The target was a nuclear transport factor 2 family protein from Mucilaginibacter.

Target sequence: MPLKIYSIDRIEIEKAVLSWIELLANGRYDEAYQLTLHDPYYQWSPSNIKDIINGYGLPDEQLEEKYKVTSPESAIINGNIDPNKDIDFFDYTIRKIDERHDMTIIGYVIYDLPINGEWSDLSATFKILQTDNFLMLELNEIHML

Starting antibody Fv, with heavy (HC) and light (LC) variable domains each numbered sequentially: VH: EVQLVESGGGLVQPGKSLKLSCEASGFNVEKYQMHWVRQAPGRGLESVAYINFLGDTIKYADAVKGRFTVSRDNAKNLLFLQMNILKSEDTAMYYCARISDGKFYWGQGTMVTVSS VL: DIQMTQSPSSLPASLGDRVTINCQASQDIEDDLNWYQQKPGKAPKLLIYYADKLADGVPSRFSGSGSGRDSSFTISSLESEDIGSYYCQQLESTPYTFGPGTKLEIK

Predicted structure:
């Protein structure tokens, strides 16, 4: 069941994204998968999320993990721990109905993933979907920006 | 820290009015869906009123429709419940609640007693 | 509105017992269900959210399970401080309705 966000306050959306990141950092791909809706174009699955991260944006099904998401709390940039990396928000000027979910698309979130202990240029992109009562995130892409 | 503090309860005669307040800290009430819930003595919990996070949908329980009104003071971060034409069956502990991460966050409640 | 029922309405139990309380919804609520404990004279306290997730500071002897229309709440070994009333609440659609409650007593 995707996580319901009961507020339009950005801090609540950030908390949902960070919950998703921490599940990935703990190898809990099934639970991370269940937190969001998924863009069907990318054919997301728990294993596909792992493979795309391992291939740094291109699926790599090898058993040896070359790349994995790690906790933002200990992520390093320029040799220093910087747990406060910002989440980028983009609002739609014109709101659209997502007919697959019967929700309004109100914007996007982009988050650079902490990979192997360091902030990276591999980013996760989410749509922000809205009903009268809650928001949900839809995972769209994991790719280099 | 998220906190909700209800106030304004008391003893009031049937047919009179009372306004309850909910003071919120740690978040902006105008951006969250907010709820009023009550519990009559010795009874279960009952949803009274709801306002969505857009502020454009307000719902009331049938027993209070036309008598109760939810409002907000965004500058002071307050949620209100105006209760008019009070009846003895409105006697209850009234709670203000916020939902986040699937969790209801409750205040301590304020007691309303409607008695002649 | 989604109607909620609970069983049993009253549950006498002995210290150390495994206690189970059931909750049923009138329609599918997935895992959008909370459990609360209420002690006499106190506000309700959240124990379980999203059907099976333990709230902060809640002892591990409390657990929840279920999805769809049927959910259950379990105390693995009853302690004297667990006496009180227990309520389920659905959070699938507004109004977020409550079950009628189960009164847990030491026999």
């Amino acid at each position: 069941m995707p996580l319901k966000i009961y507020s339009i306050d950005r801090i609540e959306i950030e908390k949902a994204v960070l919950s998703w990141i921490e599940l990935l950092a703990n190898g809990r791909y099934d639970e991370a998968y269940q937190l969001t809706l998924h863009d069907p174009y990318y054919q997301w699955s728990p294993s596909n999320i792992k493979d795309i991260i391992n291939g740094y944006g291109l699926p790599d099904e090898q058993l040896e993990e070359k790349y994995k998401v790690t906790s933002p709390e200990s992520a390093i940039i320029n040799g220093n721990i910087d747990p406060n990396k910002d989440i980028d928000f983009f609002d739609y000027t014109i709101r659209k109905i997502d007919e697959r979910h019967d929700m309004t698309i109100i914007g996007y979130v982009i988050y650079d993933l902490p990979i192997n202990g360091e902030w990276s240029d591999l980013s996760a992109t989410f749509k922000i979907l809205q009903t009268d009562n809650f928001l949900m995130l839809e995972l769209n892409e994991i790719h280099m920006l | 820290e998220v906190q909700l503090v209800e106030s304004g309860g008391g003893l009031v005669q049937p047919g009179k009015s009372l306004k309850l307040s909910c003071e919120a800290s740690g978040f902006n009430v105008e951006k969250y869906q907010m709820h009023w819930v009550r519990q009559a003595p010795g009874r279960g919990l009952e949803s009274v009123a709801y306002i969505n996070f857009l502020g454009d949908t307000i719902k009331y329980a049938d027993a209070v429709k036309g008598r109760f009104t939810v409002s907000r003071d965004n500058a002071k971060n307050l949620l209100f419940l105006q209760m008019n034409i009070l009846k003895s069956e409105d006697t209850a502990m009234y709670y203000c609640a916020r939902i986040s991460d699937g969790k209801f966050y409750w205040g301590q409640g304020t007691m309303v007693t409607v008695s002649s | 509105d989604i109607q909620m029922t609970q069983s049993p309405s009253s549950l006498p139990a002995s210290l150390g017992d495994r206690v189970t309380i059931n909750c049923q919804a009138s329609q599918d609520i997935e895992d959008d269900l909370n459990w609360y404990q209420q002690k006499p004279g106190k506000a309700p306290k959240l124990l379980i959210y999203y059907a099976d997730k333990l709230a902060d500071g809640v002892p591990s002897r409390f657990s929840g399970s279920g999805s769809g229309r049927d959910s259950s709440f379990t105390i693995s070994s009853l302690e004297s401080e667990d006496i009180g009333s227990y309520y389920c609440q659905q959070l699938e659609s507004t109004p977020y309705t409550f079950g009628p409650g189960t009164k847990l007593e030491i026999k």

Every structure and outcome I'll describe was computed, and none was measured in an experiment.

Step one combined HC R98→Q with LC Y50→F, and this binder was predicted to underperform the starting design. One substitution removed a charge and the other a hydroxyl, but neither design could be placed reliably on the target, so I had no contacts to explain it. The start was kept.

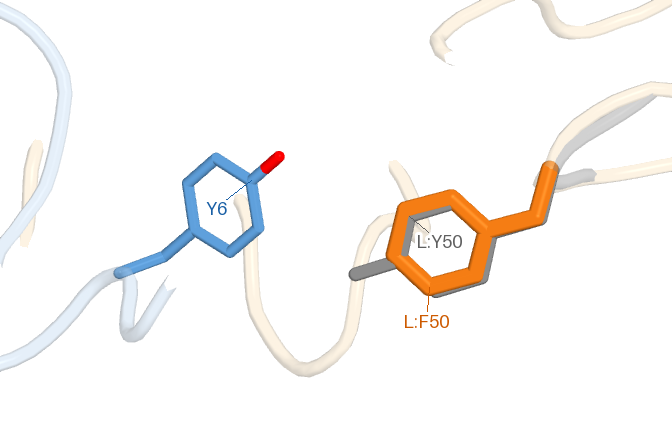
LC Y50→F near target Y6, with the old binder laid onto the new pose; old side chains are gray, new ones orange and target residues blue. These views use one predicted model apiece and draw its polar contacts as dashes; the discussion ignores those that don't recur across predictions.

Next came HC K31→L in CDR-H1, a variant predicted to associate more readily than the start. A credible pose emerged, with the leucine resting against the target's I8 and D9 and its backbone hydrogen-bonding to S7 and I8. A nonpolar side chain plausibly suited that isoleucine better than lysine had. This became the best design so far.

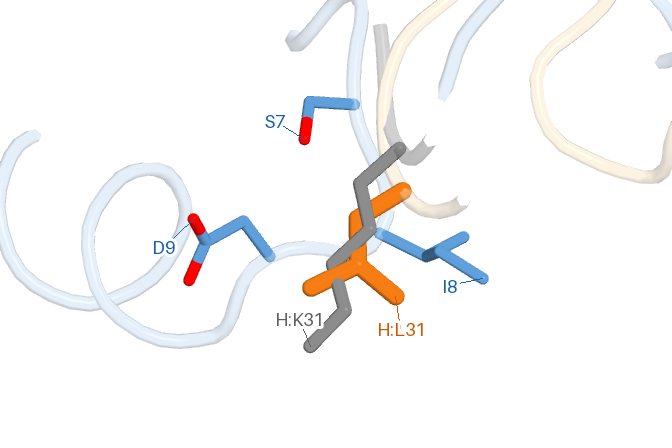
HC K31→L beside target S7, I8 and D9.

My read on LC D32→Y, in CDR-L1, was probably no real difference in predicted affinity. The aspartate had formed a salt bridge with the target's K4, whereas the tyrosine lay against M1 and K4 and hydrogen-bonded to the P2 backbone. Other contacts came and went, and the exchange apparently balanced out. The aspartate stayed.

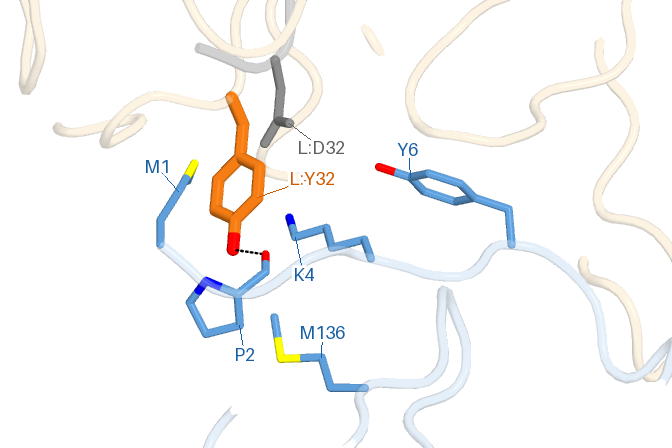
LC D32→Y among target M1, P2, K4 and Y6.

The computed outcome of HC Q33→W was no real change in binding. The glutamine had touched the target's Y6 and bonded to the N133 backbone. Tryptophan reached further, across Y6, S7, Q130 and D132 through L135. But HC F53 lost its packing on the target's Y6 and S7, so the big ring may have gained at its neighbour's expense. It was not adopted.

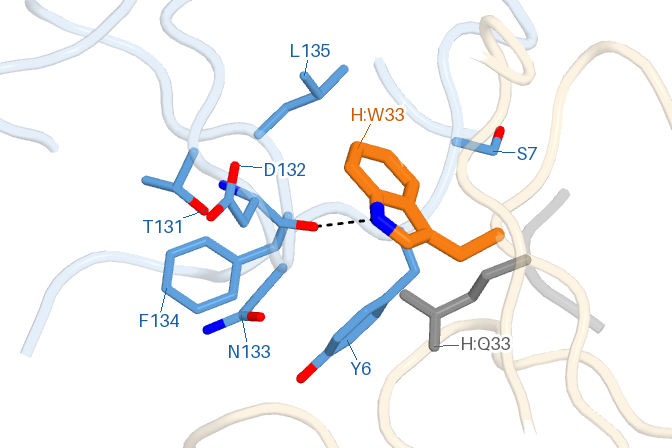
HC Q33→W with target Y6, S7 and T131 through L135.

The binder with LC D32→Y and LC Y50→R was predicted to underperform the best design so far by a wide margin. The original residues had paired with the target's K4 and leaned on its L3, respectively, and the variant had no dependable pose. Since the first substitution had been tolerated alone, I suspected the arginine or the combination. Both were dropped.

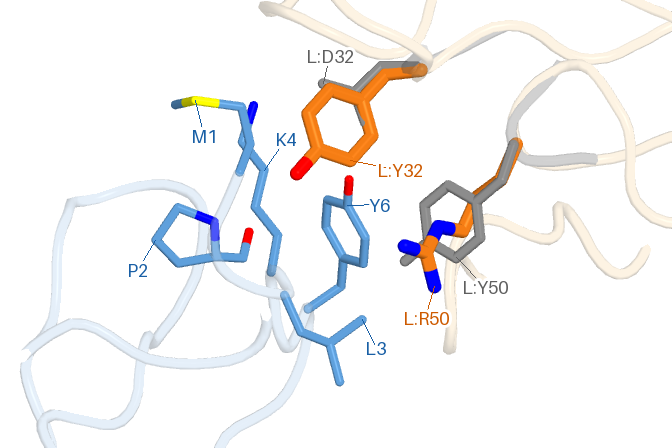
LC D32→Y and LC Y50→R near target M1 through K4 and Y6, laid onto the earlier design's pose.

Step six paired HC D101→W with LC E30→Y, and the variant was modelled to associate more readily. In CDR-H3, the aspartate had bridged to the target's K15 but also sat near the like-charged E12. Tryptophan removed that likely repulsion and spread over L3 and the helix residues K15, A16 and S19. LC position 30 touched the target's M1 both before and after. The contacts changed more at the tryptophan, but neither substitution was tested alone, and both were carried forward.

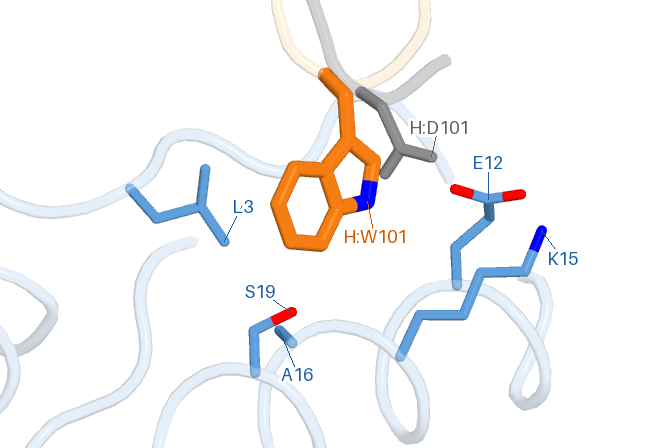
HC D101→W with target L3, E12, K15, A16 and S19.

For HC Y32→G with LC L91→S, my read was a large loss in predicted affinity. The tyrosine had packed against the target's S7, D9 and E12 and hydrogen-bonded to both acids, while the leucine had only grazed K4 and Y6. No trustworthy pose remained. Losing the tyrosine seemed the likelier cause, though I couldn't separate the two, and neither was kept.

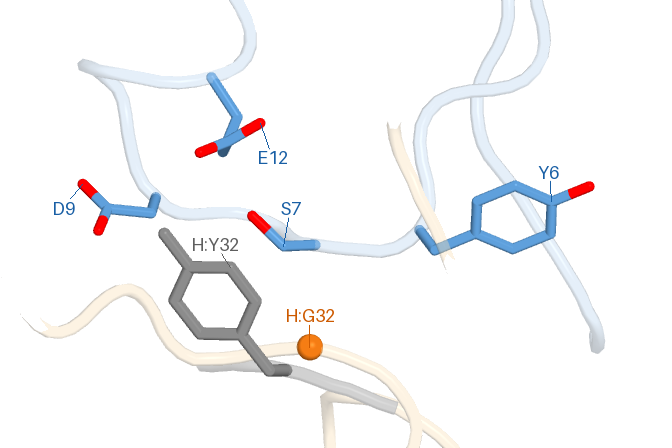
HC Y32→G near target Y6, S7, D9 and E12, laid onto the earlier design's pose.

The outcome of HC F53→L, in CDR-H2, was a predicted loss of binding. Phenylalanine had covered the target's Y6 through I8, Q130, and N133 through L135. Leucine kept most of that and added a backbone bond to D132, but lost Q130. Nearby, HC Y32 and HC Y50 lost hydrogen bonds to the target's D9 and N133. The broad ring probably filled this site better, and it remained.

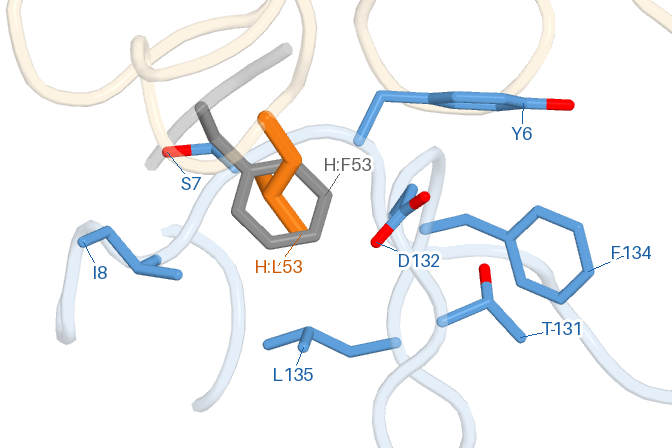
HC F53→L between target Y6 through I8 and D132, F134 and L135.

The binder with LC Y96→M, in CDR-L3, was expected to outbind the best design so far. Tyrosine had only brushed the target's Y6 and N133. Methionine packed against Y6, and the LC L91 backbone gained a hydrogen bond to that same residue. Perhaps the flexible side chain fitted where a rigid ring could not. The methionine was carried forward.

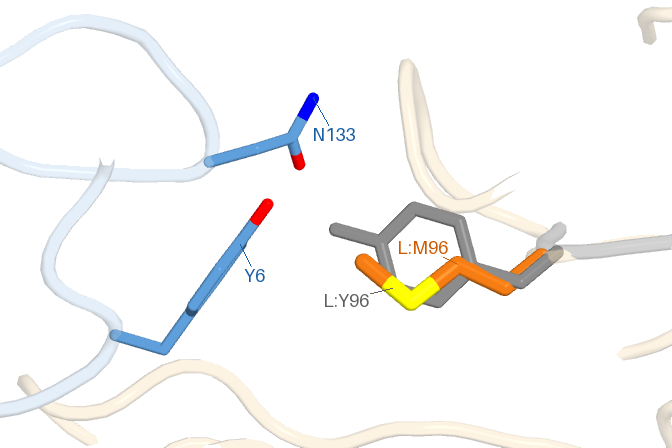
LC Y96→M beside target Y6 and N133.

LC D32→Y and LC Y50→R then returned on this newer background, and the variant was predicted to associate about as readily as the best design so far. The tyrosine again traded the salt bridge to the target's K4 for contacts with M1, P2 and K4. At LC position 50, a glancing touch on the target's L3 gave way to a hydrogen bond with the M1 backbone. The intervening substitutions may have made the interface more forgiving, but the pair was not retained.

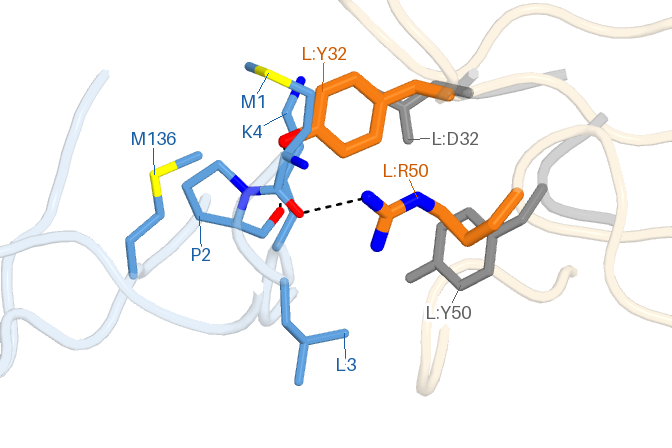
LC D32→Y and LC Y50→R near target M1 through K4 and M136.

My read on HC R98→N with LC D32→Y was probably a loss in modelled affinity. The arginine had formed a salt bridge with the target's E12, and asparagine found no lasting partner. The tyrosine made its familiar exchange around the target's K4, so I suspected the missing arginine. Both were set aside.

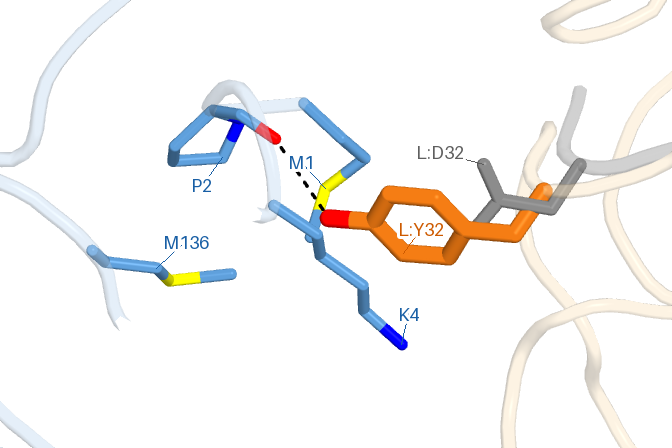
LC D32→Y with target M1, P2, K4 and M136.

The computed outcome of LC D32→Y alone, on the same background, was no real change in binding. Once more, packing on the target's M1 and K4 and a bond to the P2 backbone replaced the salt bridge. That pointed to HC R98→N as the source of the previous loss. The best design so far stood.

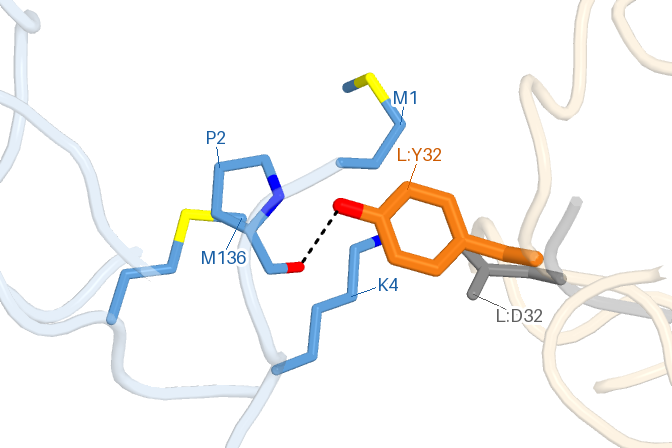
LC D32→Y as a single substitution, near target M1, P2, K4 and M136.

The binder with HC N52→D was predicted to underperform the best design so far. Both residues made only marginal contact with the target's D132, so the contacts explained little. Putting one acid near another may have been unfavorable. The asparagine stayed.

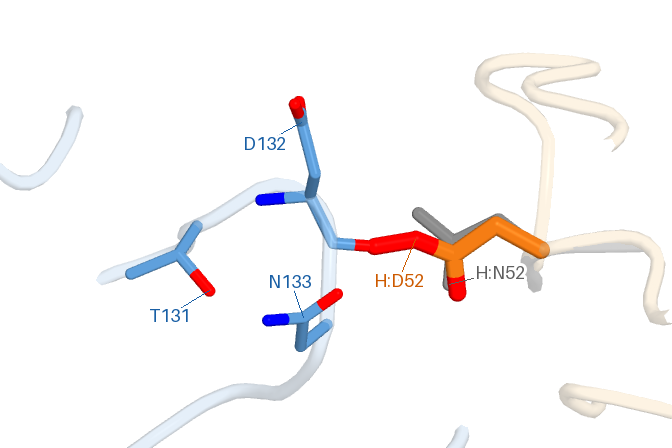
HC N52→D near target T131, D132 and N133.

The HC N28→T variant was expected to associate about as readily as the best design so far. Neither side chain made sustained contact with the target, which fitted the result, and the substitution was left out.

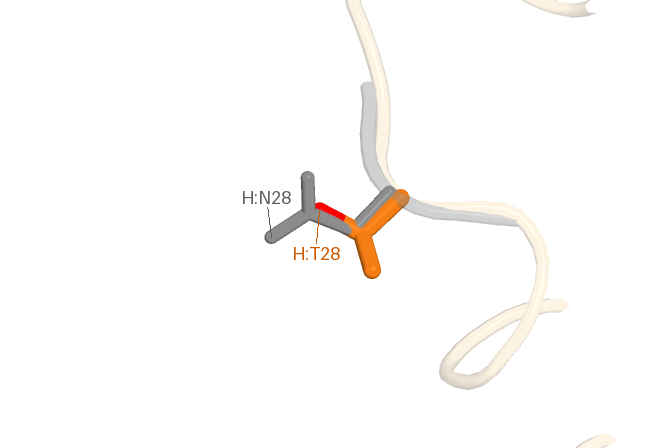
HC N28→T, with no target residue close enough to be drawn.

My read on HC F53→P was probably a loss in predicted affinity. Of the phenylalanine's broad patch on the target, proline kept only S7 and I8. The LC L91 backbone also lost its bond to the target's Y6, and new contacts elsewhere apparently did not compensate. As with leucine, a smaller residue seemed unable to replace the ring, which was kept.

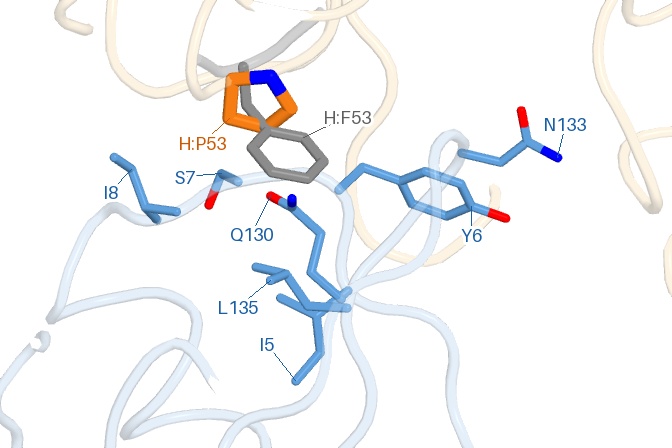
HC F53→P with target I5 through I8, Q130, N133 and L135.

The outcome of HC L31→R was a predicted loss of binding. Arginine preserved the packing on the target's I8 and D9 and the backbone bond to I8, and added one to S7. However, neighbouring HC Y32 lost its hydrogen bond to the target's D9. Like the original lysine, a long, positive side chain seemed less suitable here, and leucine remained.

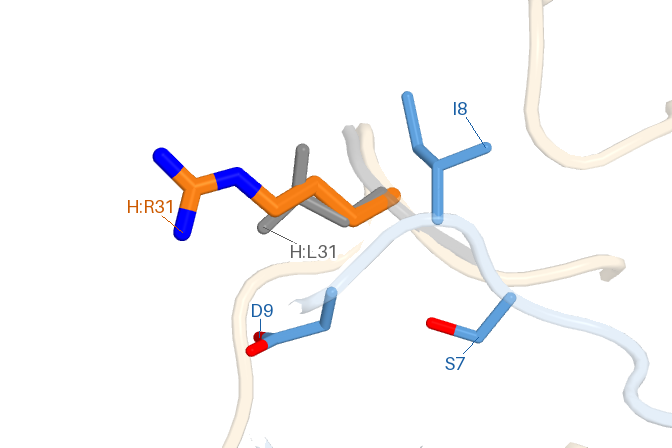
HC L31→R beside target S7, I8 and D9.

The binder with HC L54→F and HC S100→K was predicted to fall far short of the best design so far. Leucine had rested on the target's I8, and serine had hydrogen-bonded to E12. With both enlarged, no convincing pose was found. Crowding was a possibility, but I couldn't assign it to either substitution, and both were discarded.

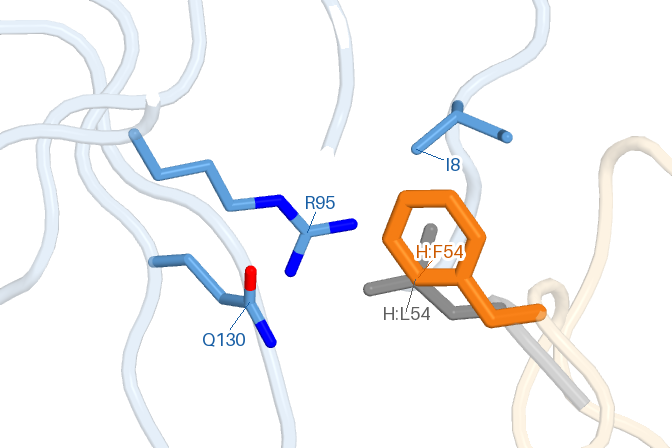
HC L54→F near target I8, R95 and Q130, laid onto the earlier design's pose.

The overall best design therefore carried HC K31→L, HC D101→W, LC E30→Y and LC Y96→M. It was predicted to bind far better than the start, with moderate confidence in its interface.

Its sequence was: VH: EVQLVESGGGLVQPGKSLKLSCEASGFNVELYQMHWVRQAPGRGLESVAYINFLGDTIKYADAVKGRFTVSRDNAKNLLFLQMNILKSEDTAMYYCARISWGKFYWGQGTMVTVSS VL: DIQMTQSPSSLPASLGDRVTINCQASQDIYDDLNWYQQKPGKAPKLLIYYADKLADGVPSRFSGSGSGRDSSFTISSLESEDIGSYYCQQLESTPMTFGPGTKLEIK

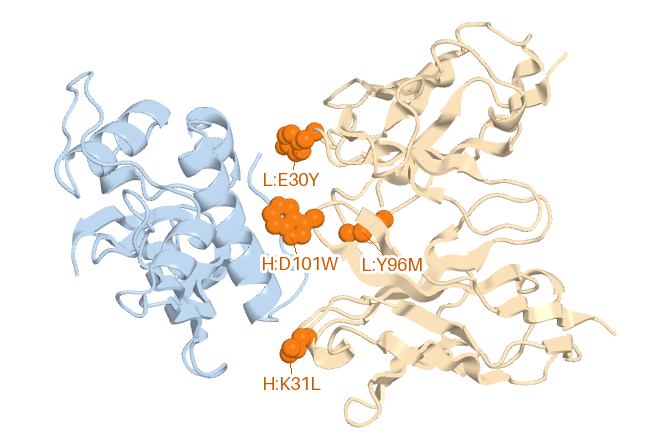
The final complex, with the target pale blue, the binder pale orange and side chains that differ from the start as orange spheres.

So what did this target want? The predictions favored nonpolar packing along its N-terminal stretch: leucine at HC 31 against I8, methionine at LC 96 against Y6, and an aromatic ring at HC 53 spanning that stretch and the region from Q130 to L135. They also favored, as a pair, tryptophan at HC 101 on the target's helix and tyrosine at LC 30 by its M1.

The target's E12 was met by HC R98, HC Y32 and HC S100, with the clearest evidence for keeping the arginine's positive charge. The target's K4 paired with LC E92 and LC D32, although tyrosine served about equally at LC 32.

The predictions argued against a positive residue at HC 31, an acid at HC 52 and a smaller side chain at HC 53. They argued strongly against shrinking HC Y32 and LC L91 together, or enlarging HC L54 and HC S100 together. And extra bulk at HC 33 brought more contacts but no better predicted binding.